# An antibody Fv against a Magnetococcus Ig-like domain

A lone glutamate stands out among the mostly small side chains of this binding site, on a bacterial Ig-like domain-containing protein from Magnetococcus. All structures and binding effects here are computed; none is measured.

Target: MSNCIDGTLGVNFTKRASRPDFQLGHTVRGNENTLWIYVLAAEAVATGSCTVNTTTYALTDAAGNHTAEAAFAAGEYGWVKQSAGLTV

Starting Fv: VH: QVQLVESGPEMRKPGESLKISCKTSGYNFKNYQIAWVRQLPGKGLQWMGIIDPNEGDTRYHPSVQGHVTMSTDSSLTTAYLQWSSLKASDTGIYYCARIGEPNEGDFDKQSWGQGTLVTVSS VL: DIQLTQSPDSLAVSLGERATINCKSSQSLLIPLLNQNFLAWYQHKSGQPPKLLFFWASIRASGVSDRFSGSGSGTDFTLTIDNLQAEDVALYYCQHLRGKLYNFGQGTKLEIK

The two are predicted to dock like this:
Amino acid sequence: MSNCIDGTLGVNFTKRASRPDFQLGHTVRGNENTLWIYVLAAEAVATGSCTVNTTTYALTDAAGNHTAEAAFAAGEYGWVKQSAGLTV
Amino acid sequence: QVQLVESGPEMRKPGESLKISCKTSGYNFKNYQIAWVRQLPGKGLQWMGIIDPNEGDTRYHPSVQGHVTMSTDSSLTTAYLQWSSLKASDTGIYYCARIGEPNEGDFDKQSWGQGTLVTVSS
Amino acid sequence: DIQLTQSPDSLAVSLGERATINCKSSQSLLIPLLNQNFLAWYQHKSGQPPKLLFFWASIRASGVSDRFSGSGSGTDFTLTIDNLQAEDVALYYCQHLRGKLYNFGQGTKLEIK
Repeated sequence: MSNCIDGTLGVNFTKRASRPDFQLGHTVRGNENTLWIYVLAAEAVATGSCTVNTTTYALTDAAGNHTAEAAFAAGEYGWVKQSAGLTV
Repeated sequence: QVQLVESGPEMRKPGESLKISCKTSGYNFKNYQIAWVRQLPGKGLQWMGIIDPNEGDTRYHPSVQGHVTMSTDSSLTTAYLQWSSLKASDTGIYYCARIGEPNEGDFDKQSWGQGTLVTVSS
Repeated sequence: DIQLTQSPDSLAVSLGERATINCKSSQSLLIPLLNQNFLAWYQHKSGQPPKLLFFWASIRASGVSDRFSGSGSGTDFTLTIDNLQAEDVALYYCQHLRGKLYNFGQGTKLEIK
């Protein structure tokens, strides 16, 4: 179960919303020292591997260095997890 | 300078095992996925899948799922492609590639291995 | 599953003339909110690894001659080679980058007439 642990209020890693709850690119810490980033899905994104544009924070379904723990419809906002070894 | 150097040509009979390698250098191995692409005789290029060196997470094309195994060794900065039981239809040229993410403007910063010829015949 | 169909399968063109290769996708490759087409073009010469020519349909990769151009959107894409040179003899492939599987088209063989 993935949960925010850095004290940021209102974080739900599986919630998807048509309006942003946070600023795009906002990051928070999860349990097990995970890092999560707030993104906007540019297309439908399945659970699992996905990719984030690190300038615009657009999320696409292509395999990449992030993980969606719940699916996105196009135009939805939500959180994705960064890969454990990512050093950016 | 980014380099991917693949292991040399291989000849095998059907049913034999094989592990080929792709040694990388000149970049942080854990920052990029490694793709495998093959060319079979009389057919074009086929994307086989990708592996994320960080978590060993792999994505296989359905046509090779269960037939090949992709792995990495981060201490050797090397990716591997492995068969437990080769078929004659596995004959072809196998390329590894470091490819950027499609969603990033640096997708054109690709580096490819020189290819490994695998020949499987009775 | 997105399939790519190239046409023609082979093409013979005289030196200095224009070669045109088409790629048709079974589904749109346009990412609506990005307004970007997730399609790439490759050149593959015997004895060499594939070489990226274009990504996002029309963005030229580093080191690719301006004689090459990529165009199209949605499901229909075109690679054009102007002023054909002998060094352009190769197989050409489109590849989609949408979703989890990155299938190539069947390839187009380009020869000098």

H: and L: mark the antibody's heavy and light chains, and target residues have no prefix. Numbering is sequential along each chain. Each mutant is built on and compared with the running best, initially the starting Fv.

## CDR-H3 and the light-chain loops

Problem: In CDR-H3, H:E101 packs against T51 and hydrogen-bonds to it and the N65 backbone. H:D52 (CDR-H2) grazes N65 and S83, and L:L34 (CDR-L1) rests on A42. How would H:D52H/H:E101D/L:L34F change the predicted interaction?

Solution: It would weaken it, and no reliable pose emerges. The shorter aspartate may fall short of T51, or either new ring may crowd the surface; the effects cannot be separated.

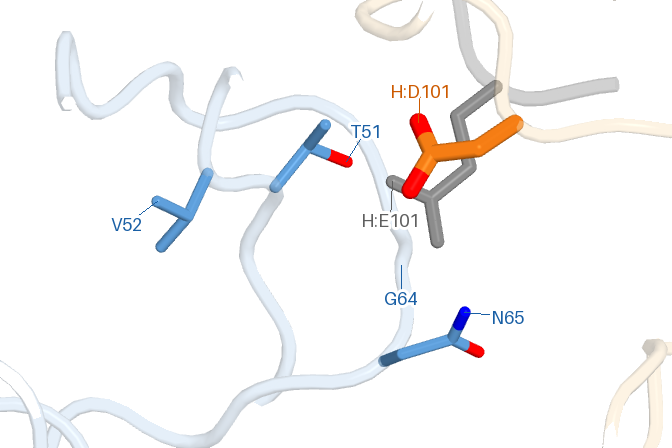
H:E101D near T51, V52, G64 and N65, with the old side chain gray, the new one orange and target residues blue. Throughout, dashed lines are the polar contacts of just the one model drawn; the description keeps to bonds found in a majority of the models.

Problem: H:N103 packs against T51 and N53, bonds to N53 through its own backbone, and hydrogen-bonds to the A58 backbone. Can H:N103L be regarded as beneficial?

Solution: No, it is predicted to be detrimental, leaving the placement uncertain. Leucine is similar in size but lacks the amide, so side-chain hydrogen bonding probably matters here.

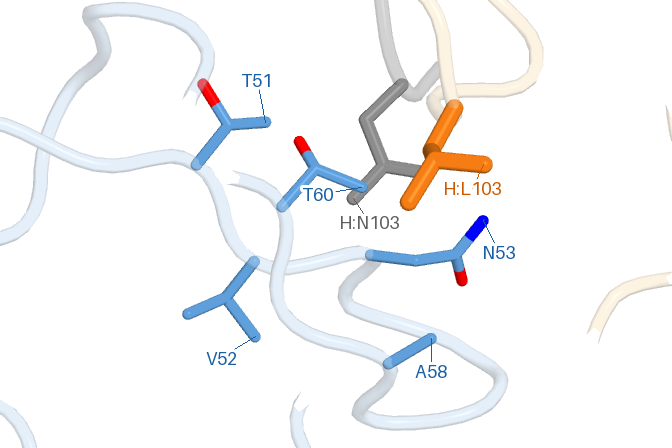
H:N103L beside T51, V52, N53, A58 and T60.

Problem: L:I31 and L:L33 cover A42, with L:I31 also touching E43, which forms a salt bridge with L:R98 of CDR-L3. What is the likely effect of L:I31L/L:L33V/L:R98F?

Solution: Likely a loss in predicted binding, with no dependable pose. Phenylalanine cannot pair with the glutamate's charge, though reshaping the two aliphatic residues may also contribute.

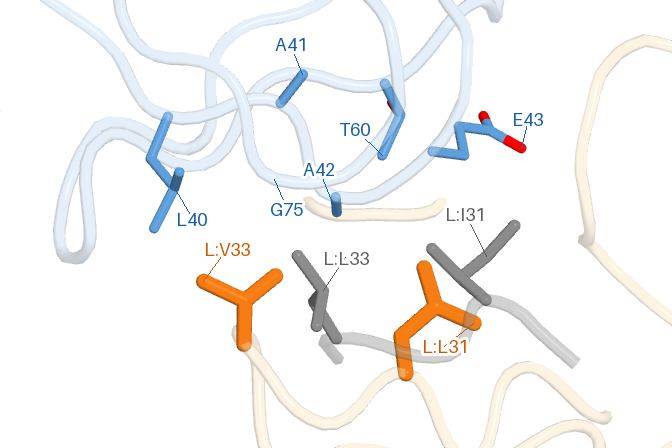
L:I31L and L:L33V around A41, A42, E43 and T60.

## The target's C-terminal tail

Problem: H:N31 of CDR-H1 only brushes N65, G85 and T87, while H:E104 hydrogen-bonds to the T54 backbone. In short, what is the expected effect of H:N31D/H:E104T?

Solution: It is expected to enhance binding greatly and becomes the running best. H:D31 hydrogen-bonds to T87's side chain and backbone, packs against T87 and V88, and bonds to N65 through its own backbone. H:T104 settles on N53. H:N28 gains packing with T87 and H:N103 with T60, while H:E101 loses its T51 bond. The carboxylate, a strong hydrogen-bond acceptor, plausibly secures the tail, but either change may contribute.

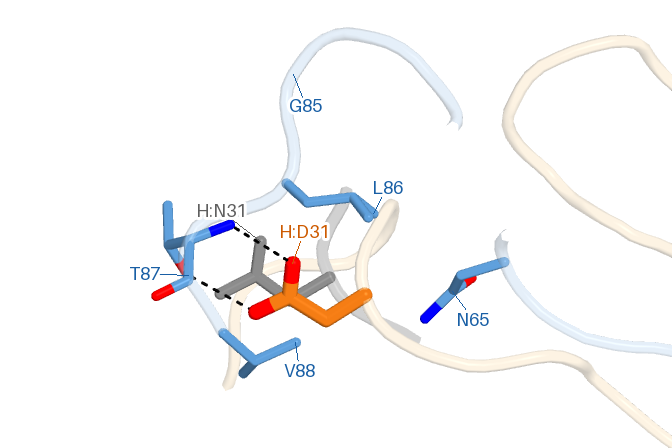
H:N31D with N65 and G85 through V88.

## The patch around A42, E43 and D61

Problem: L:I31 lies against A42 and E43, and L:L33 against A42. Does the L:I31Y/L:L33S mutant lose predicted affinity?

Solution: Yes, a great deal, and the model cannot place it with confidence. Tyrosine may be too bulky, while serine offers little nonpolar surface to the alanine's methyl group.

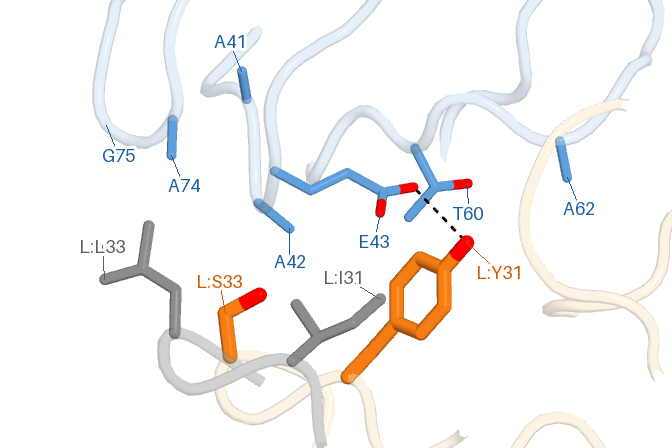
L:I31Y and L:L33S near A41, A42, E43 and A74.

Problem: L:I31, with those same contacts, now changes alone. In the model, does L:I31F tighten or loosen the complex?

Solution: It loosens it severely, and no trustworthy pose remains. A ring here is enough for the loss. Since phenylalanine is also hydrophobic, size and shape seem decisive.

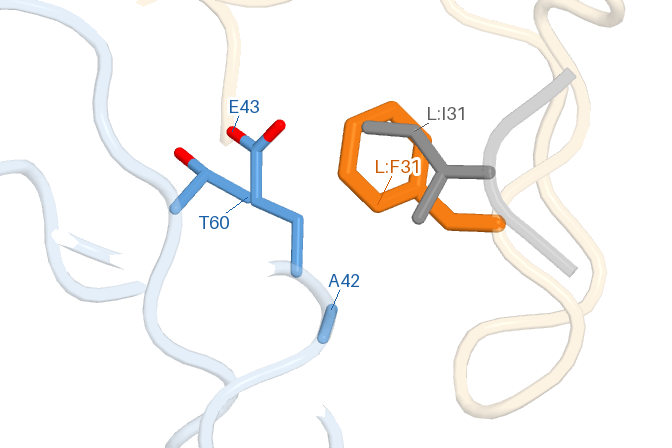
L:I31F facing A42, E43 and T60.

Problem: L:K100 forms a salt bridge with D61, hydrogen-bonds to the S49 and D61 backbones, and packs against D61 and A63. H:D52 skims G64 and S83. How would H:D52H/L:K100L change the predicted interaction?

Solution: It would weaken it sharply, leaving the pose unresolved. Leucine cannot replace lysine's charged, hydrogen-bonding tip. The histidine also appeared in an earlier weakened mutant, however, and may share responsibility.

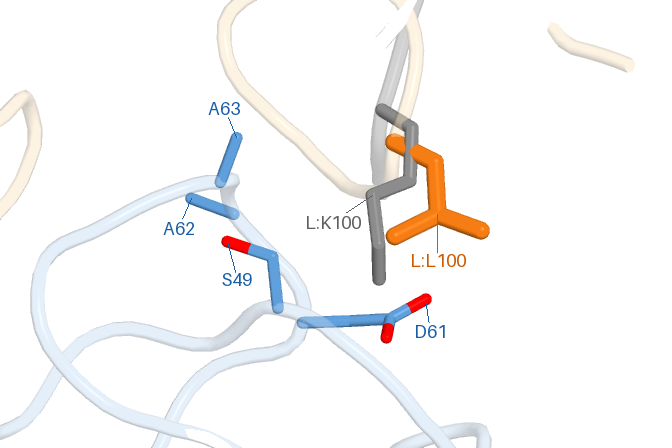
L:K100L beside S49, D61, A62 and A63.

Problem: L:L33 contacts A42, and L:R98 pairs with E43. Can L:L33T/L:R98Q be regarded as beneficial?

Solution: No, it is predicted to be highly detrimental, with no convincing pose. Glutamine is polar but uncharged, and threonine is smaller and less hydrophobic than leucine. Either difference could explain the loss.

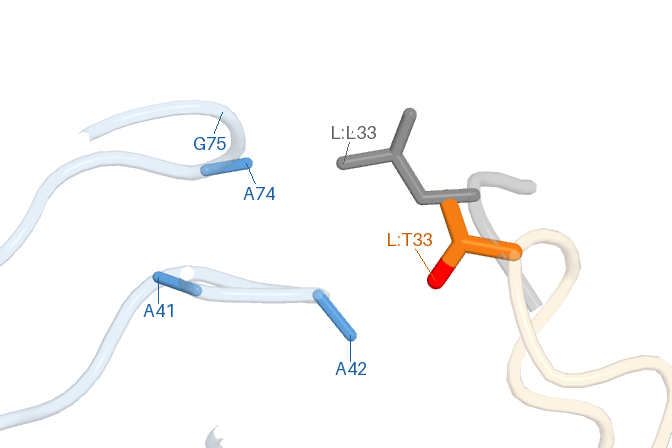
L:L33T near A41, A42, A74 and G75.

## The heavy-chain loops along A62 to N65 and S83 to V88

Problem: H:D31 hydrogen-bonds to T87 and N65 and packs against T87 and V88. What is the likely effect of H:D31L?

Solution: Likely a loss in modelled binding. Leucine merely rests on G85, and H:N28 also loses its hydrogen bond and packing with T87. A nonpolar side chain apparently cannot hold the tail in the same arrangement.

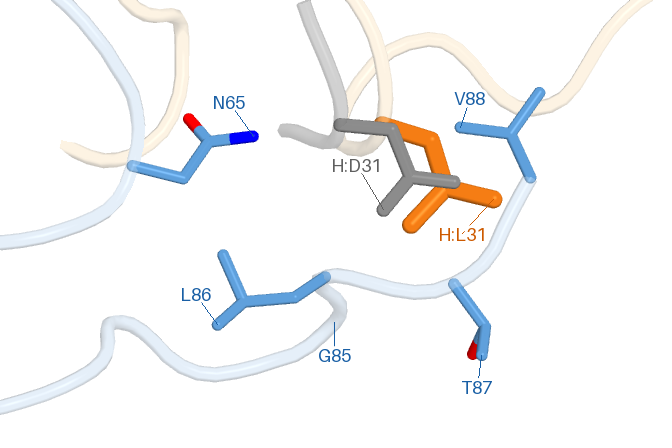
H:D31L with N65 and G85 through V88.

Problem: H:K30 lightly touches N65 and A84 through L86, H:N54 packs against S83, and H:E101 against T51. Briefly, what is the expected effect of H:K30L/H:N54A/H:E101Q?

Solution: It is expected to enhance binding, and all three changes carry forward. H:L30 packs against G85, H:Q101 keeps the T51 contact, and H:A54 only grazes S83, A84 and L86. H:E55 now packs against and hydrogen-bonds to S83. Leucine may suit the flat glycine surface, and alanine may make room for H:E55, but no change is tested alone.

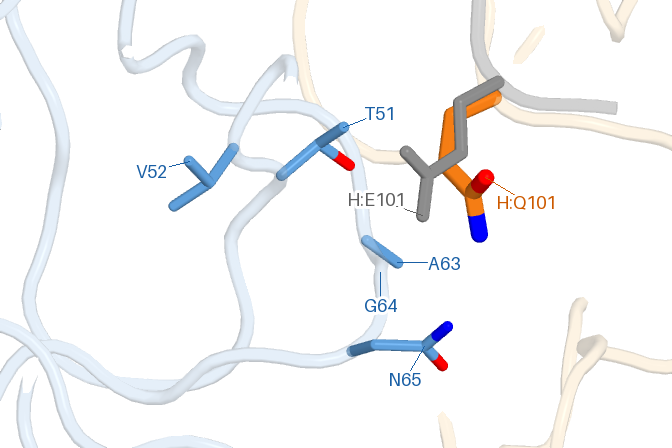
H:E101Q near T51, V52, G64 and N65.

Problem: H:Q33 packs against G64 and hydrogen-bonds to its backbone and to N65. H:D52 hardly reaches G64 and S83, and L:Y102 hardly reaches A62 and A63. Does H:Q33P/H:D52N/L:Y102W lose predicted affinity?

Solution: Yes, predicted affinity falls. H:N52 bonds to S83 and the G64 backbone, L:W102 packs against A62, and some neighbors add packing. However, H:P33 only brushes G64 and N65, and H:N28 loses its T87 packing. Giving up glutamine's hydrogen bonds may outweigh the additions.

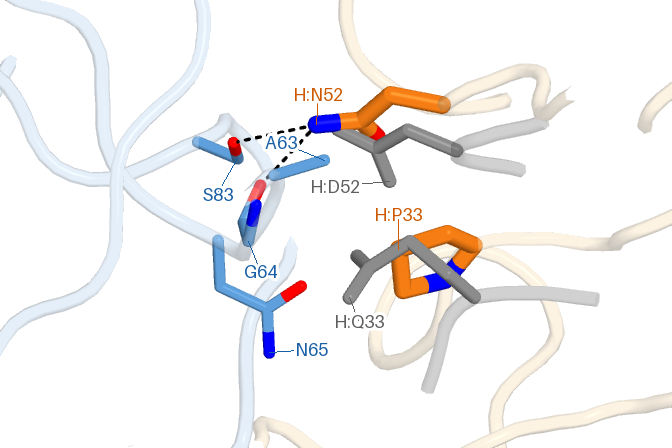
H:Q33P and H:D52N around A63, G64, N65 and S83.

Problem: H:D31 still contacts N65, T87 and V88. In the model, does H:D31W tighten or loosen the complex?

Solution: It loosens it greatly. Tryptophan bonds to the G85 backbone but abandons T87. H:N28 and H:L30 lose contacts with the tail, despite gains elsewhere, including a bond from H:E55 to the A84 backbone. The large indole probably displaces the tail.

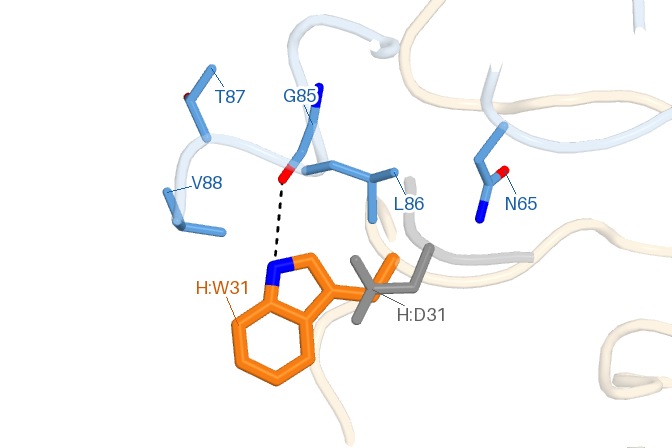
H:D31W with N65 and G85 through V88.

Problem: H:P102 of CDR-H3 packs against A62. How would H:P102S change the predicted interaction?

Solution: It would strengthen it, and serine joins the running best. Serine itself scarcely meets A62, but H:N103 gains N53 packing and a hydrogen bond to T60. L:K100 trades S49 packing for D61 packing, and H:E55 loses its S83 bond. Removing proline's backbone constraint may let the loop seat H:N103 better.

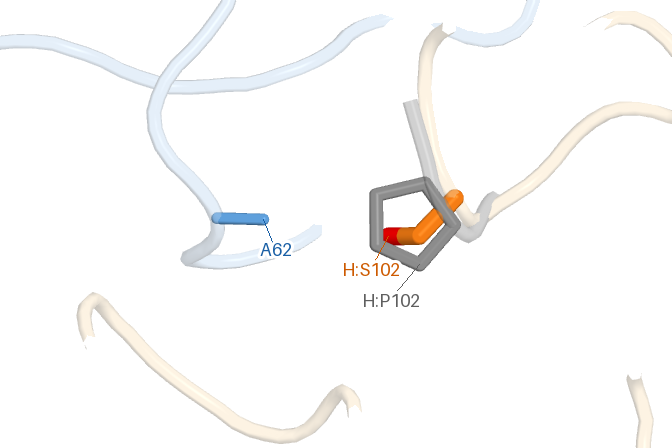
H:P102S beside A62.

Problem: H:D31 bonds to T87 and N65 and lies against V88, while L:Y102 now packs against A62. Can H:D31Y/L:Y102R be regarded as beneficial?

Solution: No, it is predicted to be strongly detrimental. H:Y31 keeps the backbone bond to N65 and packs against G85 and L86, but the T87 bonds vanish, as do tail contacts from H:N28 and H:L30. L:R102 only skims A62 and A63. The resemblance to H:D31W implicates the ring, though arginine may add to the loss.

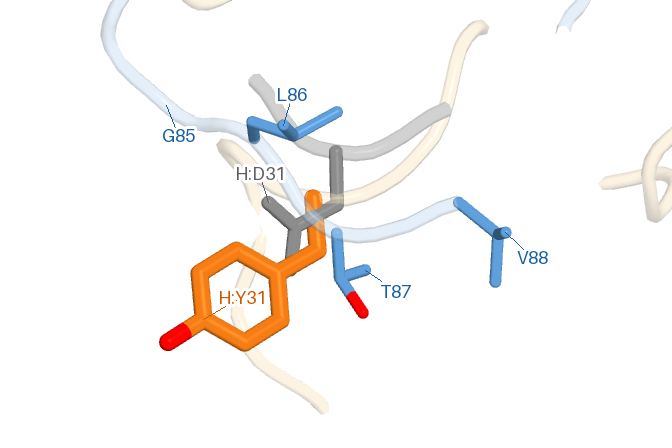
H:D31Y alongside G85, L86, T87 and V88.

Problem: H:D52 grazes G64 and S83, L:I59 of CDR-L2 makes no lasting target contact, and L:Y102 packs against A62. What is the likely effect of H:D52N/L:I59V/L:Y102W?

Solution: Likely a gain in predicted binding, so these changes are kept. H:N52 hydrogen-bonds to S83, L:W102 covers A62, and L:V59 stays off the target. H:D31 adds packing with L86 and L:K100 with A63, while H:N28 loses packing with T87 and H:N103 with T60. The new serine bond may help, but credit cannot be assigned. Two of these changes accompanied H:Q33P earlier, which points to that proline as the liability, although the backgrounds differ.

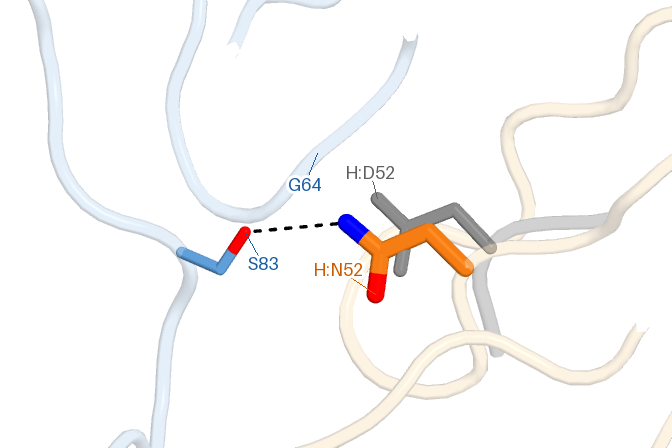
H:D52N near G64 and S83.

## What the target asks of a binder

The best design overall carries H:K30L/H:N31D/H:D52N/H:N54A/H:E101Q/H:P102S/H:E104T/L:I59V/L:Y102W. It is predicted to bind far better than the starting Fv, with a confidently modelled interface.

Final Fv: VH: QVQLVESGPEMRKPGESLKISCKTSGYNFLDYQIAWVRQLPGKGLQWMGIINPAEGDTRYHPSVQGHVTMSTDSSLTTAYLQWSSLKASDTGIYYCARIGQSNTGDFDKQSWGQGTLVTVSS VL: DIQLTQSPDSLAVSLGERATINCKSSQSLLIPLLNQNFLAWYQHKSGQPPKLLFFWASVRASGVSDRFSGSGSGTDFTLTIDNLQAEDVALYYCQHLRGKLWNFGQGTKLEIK

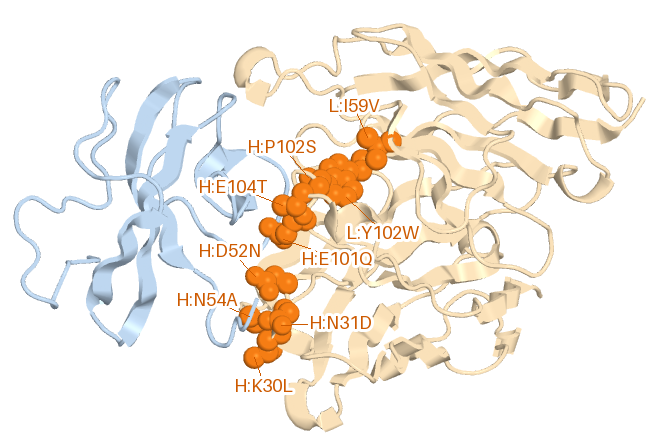
The final complex, with the target pale blue, the binder pale orange and side chains that differ from the start as orange spheres.

On the heavy chain, the predictions favor compact polar groups that hydrogen-bond to the target: H:D31 at T87, H:Q33 at G64 and N65, and H:N103 at A58 and T60. Serine is preferred to proline at H:102. H:L30 against G85, H:N52 at S83, and H:Q101 and H:T104 along the T51 to N53 strand also fit, although each arrived with other changes.

On the light chain, the predictions favor keeping the aliphatic L:I31, L:L33 and L:L34 over A42, with L:W102 accommodated at A62. They also favor positive partners for the two acids, L:R98 for E43 and L:K100 for D61, though neither was replaced alone.

The clearest things to avoid are aromatic rings at H:31 or L:31 and leucine at H:31 or H:103. Proline at H:33, histidine at H:52 and loss of either salt bridge are suspect, on the evidence of combined changes only.